The target is an SRPBCC family protein from Levilactobacillus brevis: MTDQKLFINTVLIPADATRVHATLTNPQNLLKWVPEITAVDPETNVFVITRTRAAINQHEVLTVTSNATTVTYTSREGRLPYQLVFTIVGQASQTLLQETLFVPRNTGLPLTLLSPIAKHALKQNLEMLAILLRRPAMPD

The starting binder is a nanobody: QLQLVESGGGLVQAGGSLRLSCTASGSADEMGWFRQGPGKEREFVAVIDFDTDDTYYVDSVKGRFTISRDNAKNTLYLQMNSLKSEDTAVYYCAATQVDRPPFDYWGKGTRVTVSS

Predicted starting complex, target first:
């Protein structure tokens, strides 16, 4: 199955790259910056994600892979399988973070209509991540 | 095979201004300016997302530098005002294209020297 790039989002995060990388590699943190996610349940080598909104993927299975400059979320078992690639360009106390969404070709979904909606929603989530990481690690 | 050519560098006194240009041989999703000072690692300076026209700046240049573009000429600009000695560096233009790693294309750079 050949994946296609649907869009790119970019955000500037006021945190160093190590902190951004660590936050992204732990999917439990999705509960802190992705409002529609209500549960992240770890299983052997995967995470089961539950969303409360009328999302395309109300339930999905997430695998996380990474290297020094990228974190990749690979989602399956939802209505729309996807790969979300985060590319980390860090510098001192700031990080330029790029988020790229790949989806399979021939999904049976109206991707022309869905793509701008998803791009906007994911950009809002990135803005929440930047807010989360602006603060020192605080208990709230 | 995107090609990027920078120009506009030079010697300038602290407090002065320079305008850098970068001409691209084709389109990109995102372009930006990076710099490498003496004995330092390359760092981002300013980036513009061509889909949204959003701009991003490293804190040390915010309010002093402005990134902009001219689509008709395939040209990216960096207006640098209120220059400081710490702005001394080789400035590189970089670009992201569809289906390529971020900032996979680079120019050869243009040198900016800020004298006190």
């Amino acid at each position: 199955m050949t994946d296609q790039k649907l869009f790119i989002n970019t955000v500037l995060i006021p945190a160093d790259a190590t902190r951004v990388h660590a936050t992204l590699t732990n999917p439990q943190n999705l509960l802190k910056w992705v409002p529609e996610i209500t549960a992240v349940d770890p299983e052997t080598n995967v995470f089961v994600i539950t969303r409360t909104r009328a999302a395309i993927n109300q339930h999905e299975v997430l695998t996380v892979t990474s290297n020094a400059t990228t974190v990749t979320y690979t989602s399956r078992e939802g209505r729309l399988p996807y790969q979300l690639v985060f590319t980390i360009v860090g510098q001192a106390s700031q990080t330029l973070l790029q988020e790229t969404l790949f989806v399979p070709r021939n999904t049976g979904l109206p991707l022309t209509l869905l793509s701008p909606i998803a791009k906007h929603a994911l950009k809002q989530n990135l803005e929440m991540l930047a807010i989360l990481l602006r603060r020192p690690a605080m208990p709230d | 095979q995107l090609q990027l050519v920078e120009s506009g560098g030079g010697l300038v006194q602290a407090g002065g201004s320079l305008r850098l240009s970068c001409t691209a041989s084709g389109s990109a999703d995102e372009m930006g300016w990076f710099r490498q000072g003496p004995g330092k690692e390359r760092e981002f300076v300013a980036v513009i997302d061509f889909d949204t026209d959003d701009t991003y700046y490293v804190d040390s240049v915010k309010g002093r530098f402005t990134i902009s573009r001219d689509n008709a000429k395939n040209t990216l600009y960096l207006q640098m005002n209120s220059l400081k000695s710490e702005d001394t560096a080789v400035y590189y233009c970089a670009a992201t294209q569809v289906d390529r790693p971020p900032f996979d294309y680079w120019g050869k750079g243009t040198r900016v020297t800020v004298s006190s």

The site spans the target's strands, including K5, I8, T10, L12, T87, L96 and Q98, along with loop residues Q91 and Q94 and helix residues K119 and K123. Numbering runs sequentially along each chain and follows no antibody scheme. Structures and outcomes are computed, not measured, and reflect how a prediction model rates each variant's interface.

## Trial 1

Problem: Binder V47 rests against target L96, D49 grazes target I8 and T10, and V98 leans on target K5. What does V47->T/D49->N/V98->I do?

Solution: It comes out behind the start in the prediction. The binder cannot be placed reliably, and no single swap can be blamed.

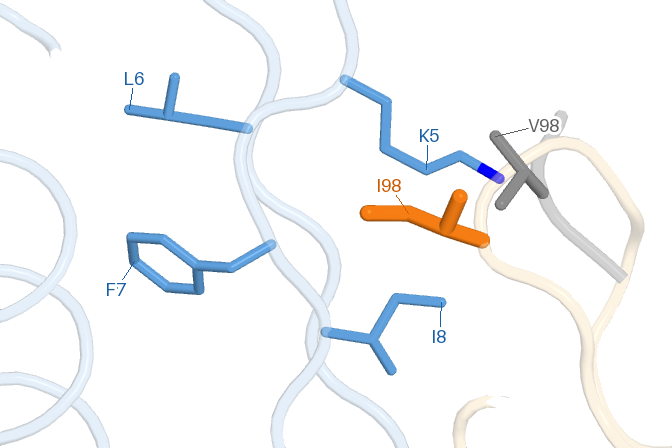
V98->I near target K5 and I8, with the old side chain gray, the new one orange and target residues blue. Only one of the repeated predictions is pictured each time, with dashes for its possible hydrogen bonds; the text goes by what most predictions agree on, which may be fewer bonds.

## Trial 2

Problem: Binder D99 only brushes target K5 and F102. How does D99->L fare?

Solution: The predicted effect is negative, and the pose is uncertain. Even with little contact, a negative charge near target K5 may be useful.

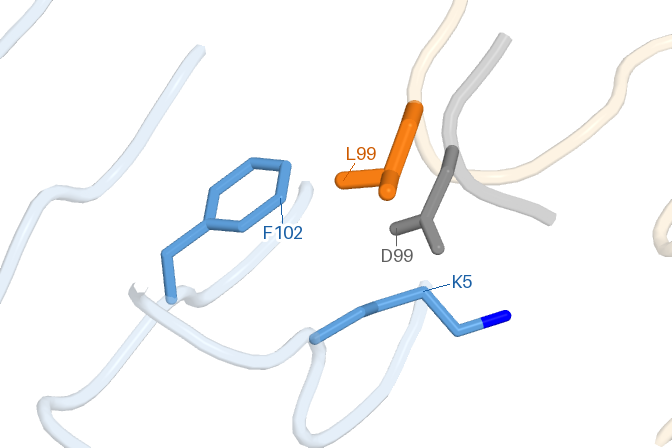
D99->L beside target K5 and F102.

## Trial 3

Problem: Binder D29 forms a salt bridge with target K5 and lies against target I8. What follows from D29->R?

Solution: The variant is predicted to bind far more weakly. No dependable pose emerges, but arginine probably repels the lysine that aspartate attracts.

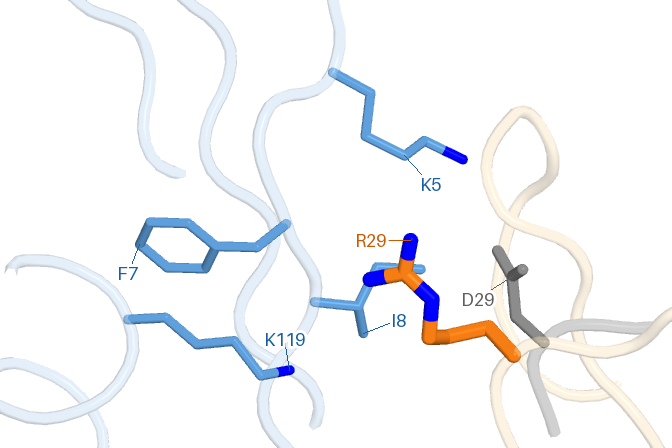
D29->R with target K5, F7, I8 and K119.

## Trial 4

Problem: Binder T96 skims target Q98, R100 has no lasting contact, and P102 sits against target T87 and Q98. What about T96->I/R100->T/P102->T?

Solution: It comes out far ahead in the prediction and becomes the best design so far. Binder I96 lightly touches target K5, I8 and Q98, while T102 stays on target T87. Binder T100 and Q97 gain backbone hydrogen bonds to target K5, and P101 gains contacts with target V85 and T87. Removing a positive charge near that lysine may let the binder's loop settle, though no swap is tested alone.

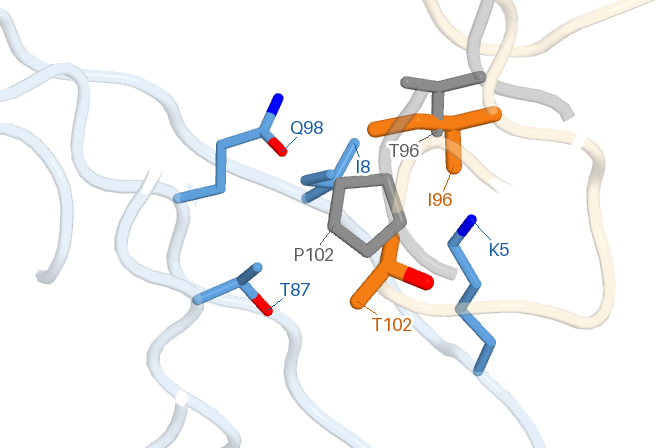
P102->T and T96->I among target K5, I8, T87 and Q98.

## Trial 5

Problem: Binder V47 makes a hydrophobic contact with target L96. How does V47->F compare?

Solution: It is computed to be highly unfavorable. The ring meets target T10 instead. Binder D49 gains a salt bridge to target K123, but Y56 leaves target L96, and hydrogen bonds to target Q98 and K5 disappear. The added bulk probably unsettles the neighboring contacts.

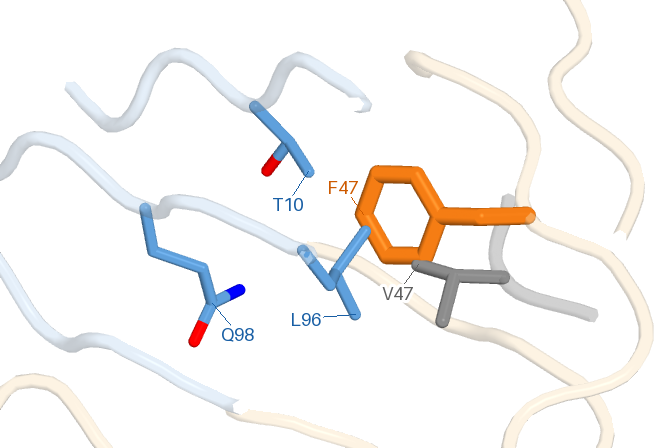
V47->F with target T10, L96 and Q98.

## Trial 6

Problem: Binder Y56 lies on target T10 and L96, and hydrogen-bonds to target K123 and the T10 backbone. What does Y56->I change?

Solution: The swap is predicted to be tolerated, with no real change, and is not kept. Isoleucine touches target T10, V11, L12 and L96, which may offset the missing hydrogen bonds and binder D59's reduced contact with target Q94.

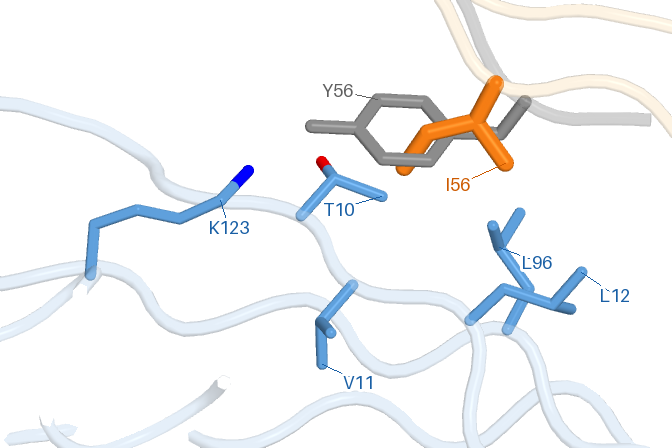
Y56->I with target T10, V11, L12, L96 and K123.

## Trial 7

Problem: Binder V98 grazes target K5, and F103 grazes target Q98. Binder P101 nestles against target V85, T100 and F102, with a backbone hydrogen bond to T87. How does V98->W/P101->T/F103->Q fare?

Solution: The predicted effect is strongly negative, with no trustworthy pose. Losing the well-packed proline is a plausible cause, but the three swaps cannot be separated.

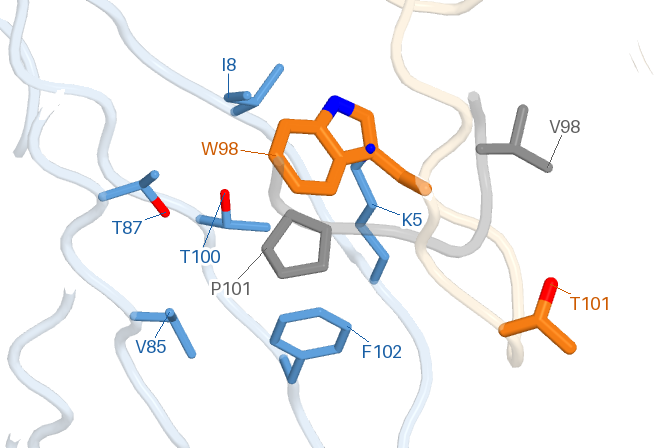
P101->T and V98->W, laid onto the earlier design's pose, near target K5, V85, T87 and F102.

## Trial 8

Problem: Binder Q97 makes a backbone hydrogen bond to target K5. What happens with Q97->G?

Solution: The variant is predicted to bind more tightly and becomes the best design so far. The hydrogen bond remains, so contacts do not explain the gain. Glycine may let the loop bend with less strain.

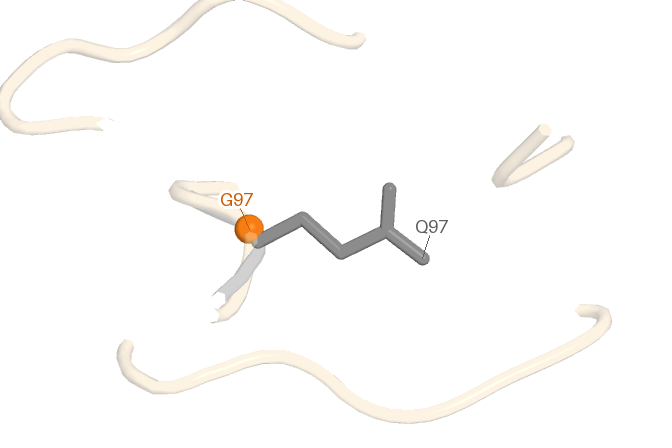
Close-up of Q97->G in the binder.

## Trial 9

Problem: Binder D49 now forms a salt bridge with target K119. What is the effect of D49->S?

Solution: It is computed to be favorable and is carried forward. Serine gives up the bridge and only brushes target T10, while binder I96 gains packing against target Q98, and F103 against target V89. Binder D51 pairs with target K119, so a second acid nearby may be unnecessary.

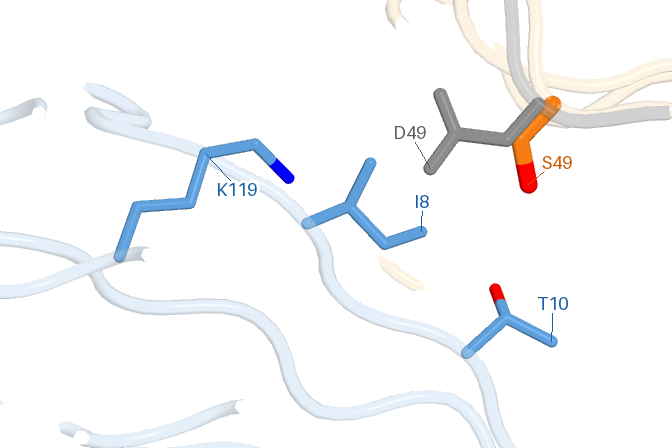
D49->S near target I8, T10 and K119.

## Trial 10

Problem: Binder Y56 still contacts target T10, L96 and K123. With binder G97 and S49 in place, what does Y56->I do?

Solution: This time it comes out far behind in the prediction. Isoleucine touches the same four residues as in trial 6, and binder D59 again loses a backbone hydrogen bond to target Q94. Now, however, binder F34 and I96 also lose their packing against target V89 and Q98. The cost of a swap apparently depends on the rest of the design.

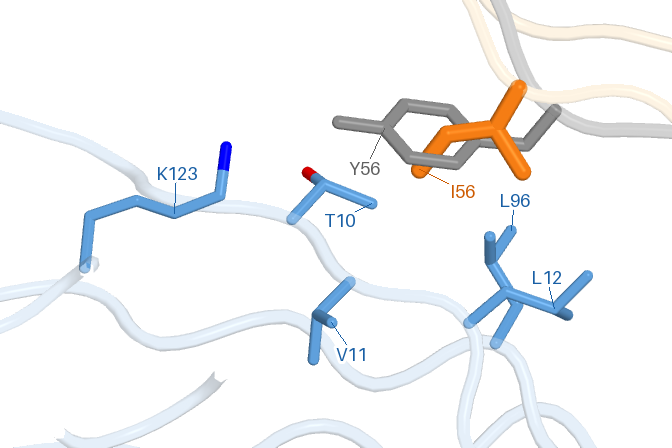
Y56->I beside target T10, V11, L12, L96 and K123.

## Trial 11

Problem: Binder D29 retains its salt bridge to target K5. How does D29->R fare in the best design so far?

Solution: It is predicted to be very damaging. Arginine lies against target K5, bringing two positive charges together, and packing at target V89 and Q98 is lost. Repulsion would explain trial 3 as well.

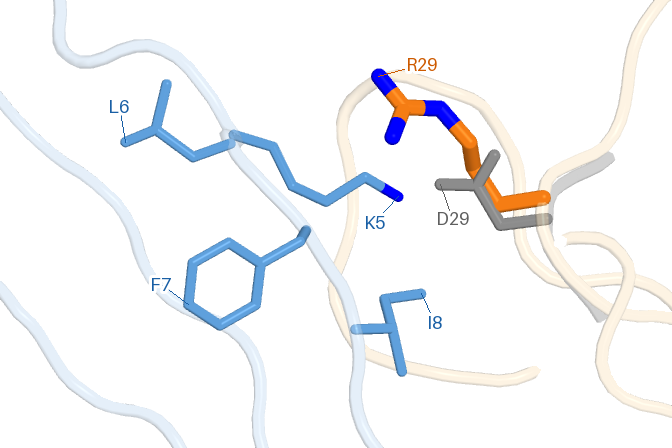
D29->R beside target K5, L6, F7 and I8.

## Trial 12

Problem: Binder I96 fits against target I8 and Q98. What comes of I96->E?

Solution: Binding is predicted to be much weaker, although glutamate still touches target I8 and adds a salt bridge to target K5. Binder F103 comes away from target V89. Placing a charge in this packed spot may cost more than the bridge returns.

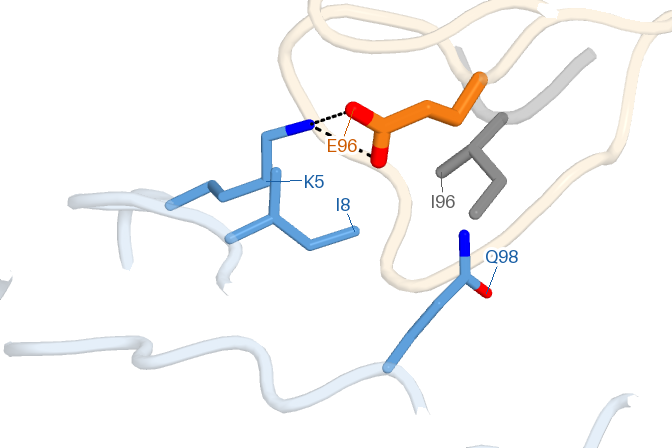
I96->E with target K5, I8 and Q98.

## Trial 13

Problem: Binder E30 hydrogen-bonds to target T10 and Q98, Y56 contacts target T10, L96 and K123, and V98 skims target K5. What does E30->Y/Y56->V/V98->Q do?

Solution: The combination is computed to be strongly unfavorable. Binder Y30 keeps both partners, V56 meets target T10 and L12, and binder Q98 has no stable contact. The binder shifts, losing its salt bridge to target K5 and a hydrogen bond to target Q91. That movement may explain the result, but which swap drives it is unclear.

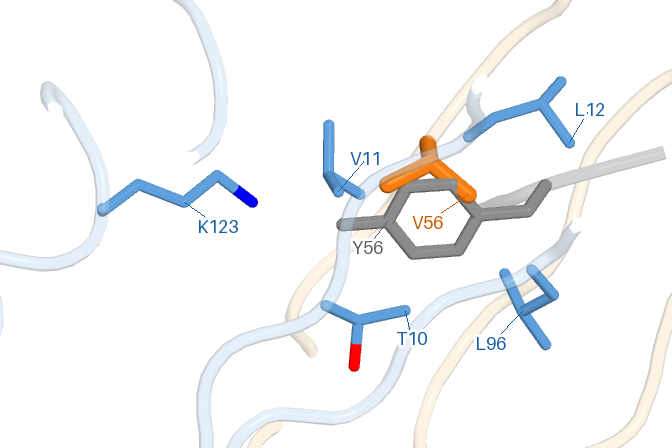
Y56->V with target T10, L12, L96 and K123.

## Trial 14

Problem: Binder Y56 offers hydrogen bonds to target T10 and K123 as well as packing. How does Y56->Q compare?

Solution: The predicted effect is large and negative. Glutamine touches target V11 and L96 but makes neither hydrogen bond. Binder D54 gains a salt bridge to target K123, yet packing at target V89 and Q98 falls away. A flexible polar chain seems a poor substitute for the ring.

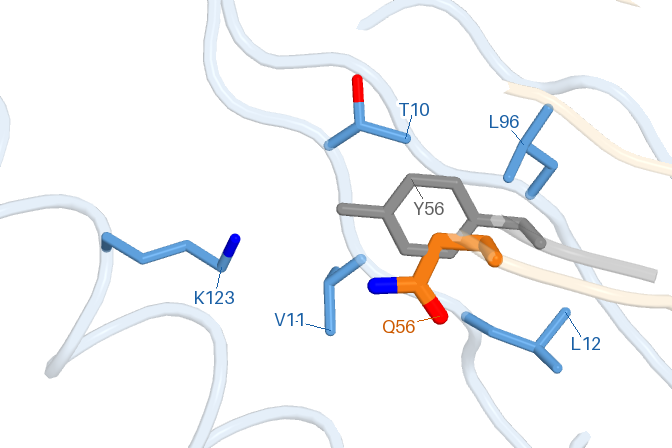
Y56->Q near target T10, V11, L96 and K123.

## Trial 15

Problem: The ring of binder Y56 covers target T10 and L96. What happens with Y56->L?

Solution: Leucine comes out far behind in the prediction. It contacts target T10 and V11, while binder E43 and D59 lose hydrogen bonds to target Q91 and Q94. Hydrophobic character alone appears insufficient in this design.

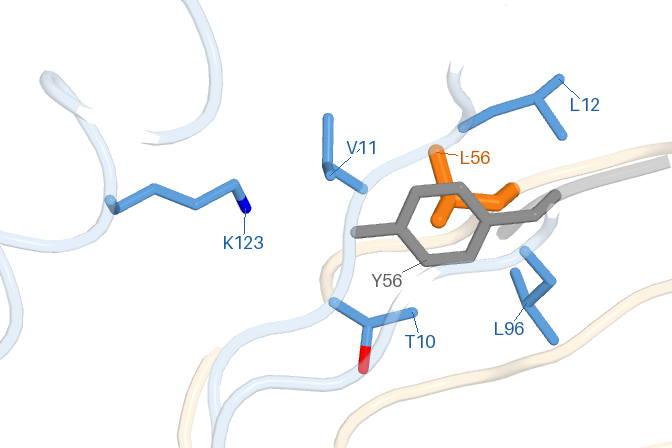
Y56->L among target T10, V11, L96 and K123.

## Trial 16

Problem: Y56->F removes the binder hydroxyl that bonds to target T10 and K123. What is the result?

Solution: Predicted binding is about the same, and tyrosine stays. Phenylalanine rests on target T10, V11 and L96, though binder F103 leaves target V89. Alongside the other swaps here, this suggests that the ring matters more than its hydrogen bonds.

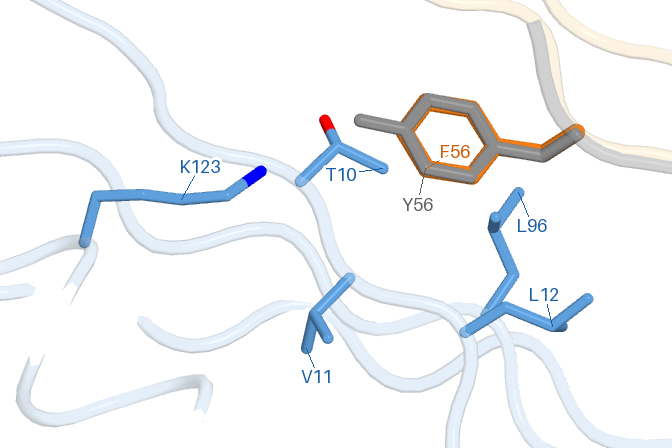
Y56->F with target T10, V11, L96 and K123.

## Trial 17

Problem: Binder G97 has a backbone hydrogen bond to target K5. How does G97->W fare?

Solution: It is predicted to be highly damaging. The bond survives, but binder I96 and F103 lose their packing against target Q98 and V89. Glycine, glutamine and tryptophan fare worse in order of size, suggesting that bulk here distorts the loop.

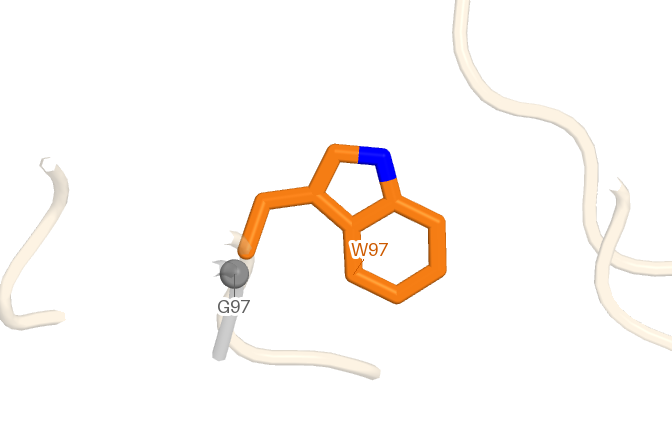
Close-up of G97->W in the binder.

## The final design

The best design overall comes from trial 9 and carries D49->S/T96->I/Q97->G/R100->T/P102->T. It is predicted to bind far more tightly than the start, with a confidently modelled interface.

Its sequence is: QLQLVESGGGLVQAGGSLRLSCTASGSADEMGWFRQGPGKEREFVAVISFDTDDTYYVDSVKGRFTISRDNAKNTLYLQMNSLKSEDTAVYYCAAIGVDTPTFDYWGKGTRVTVSS

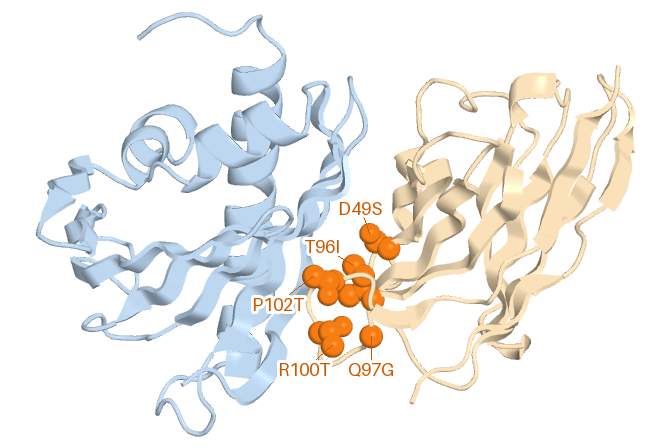
The final complex, with the target pale blue, the binder pale orange and side chains that differ from the start as orange spheres.

## What this target wants

The predictions favor an acid at binder position 29 facing target K5, a compact hydrophobic residue at 47 against target L96, and an aromatic ring at 56 over target T10 and L96. They prefer serine to aspartate at binder position 49, isoleucine to glutamate at 96, and glycine at 97.

The modelled interface also rests on polar pairs, from binder E30 to target T10 and Q98, E43 to Q91, D51 to K119, and D59 to Q94. Binder F34, F44, P101, T102 and F103 supply packing across the target's strands.

The predictions argue against arginine at binder position 29, bulky rings at 47 or 97, an acid at 96 and, in the final design, a nonaromatic residue at 56.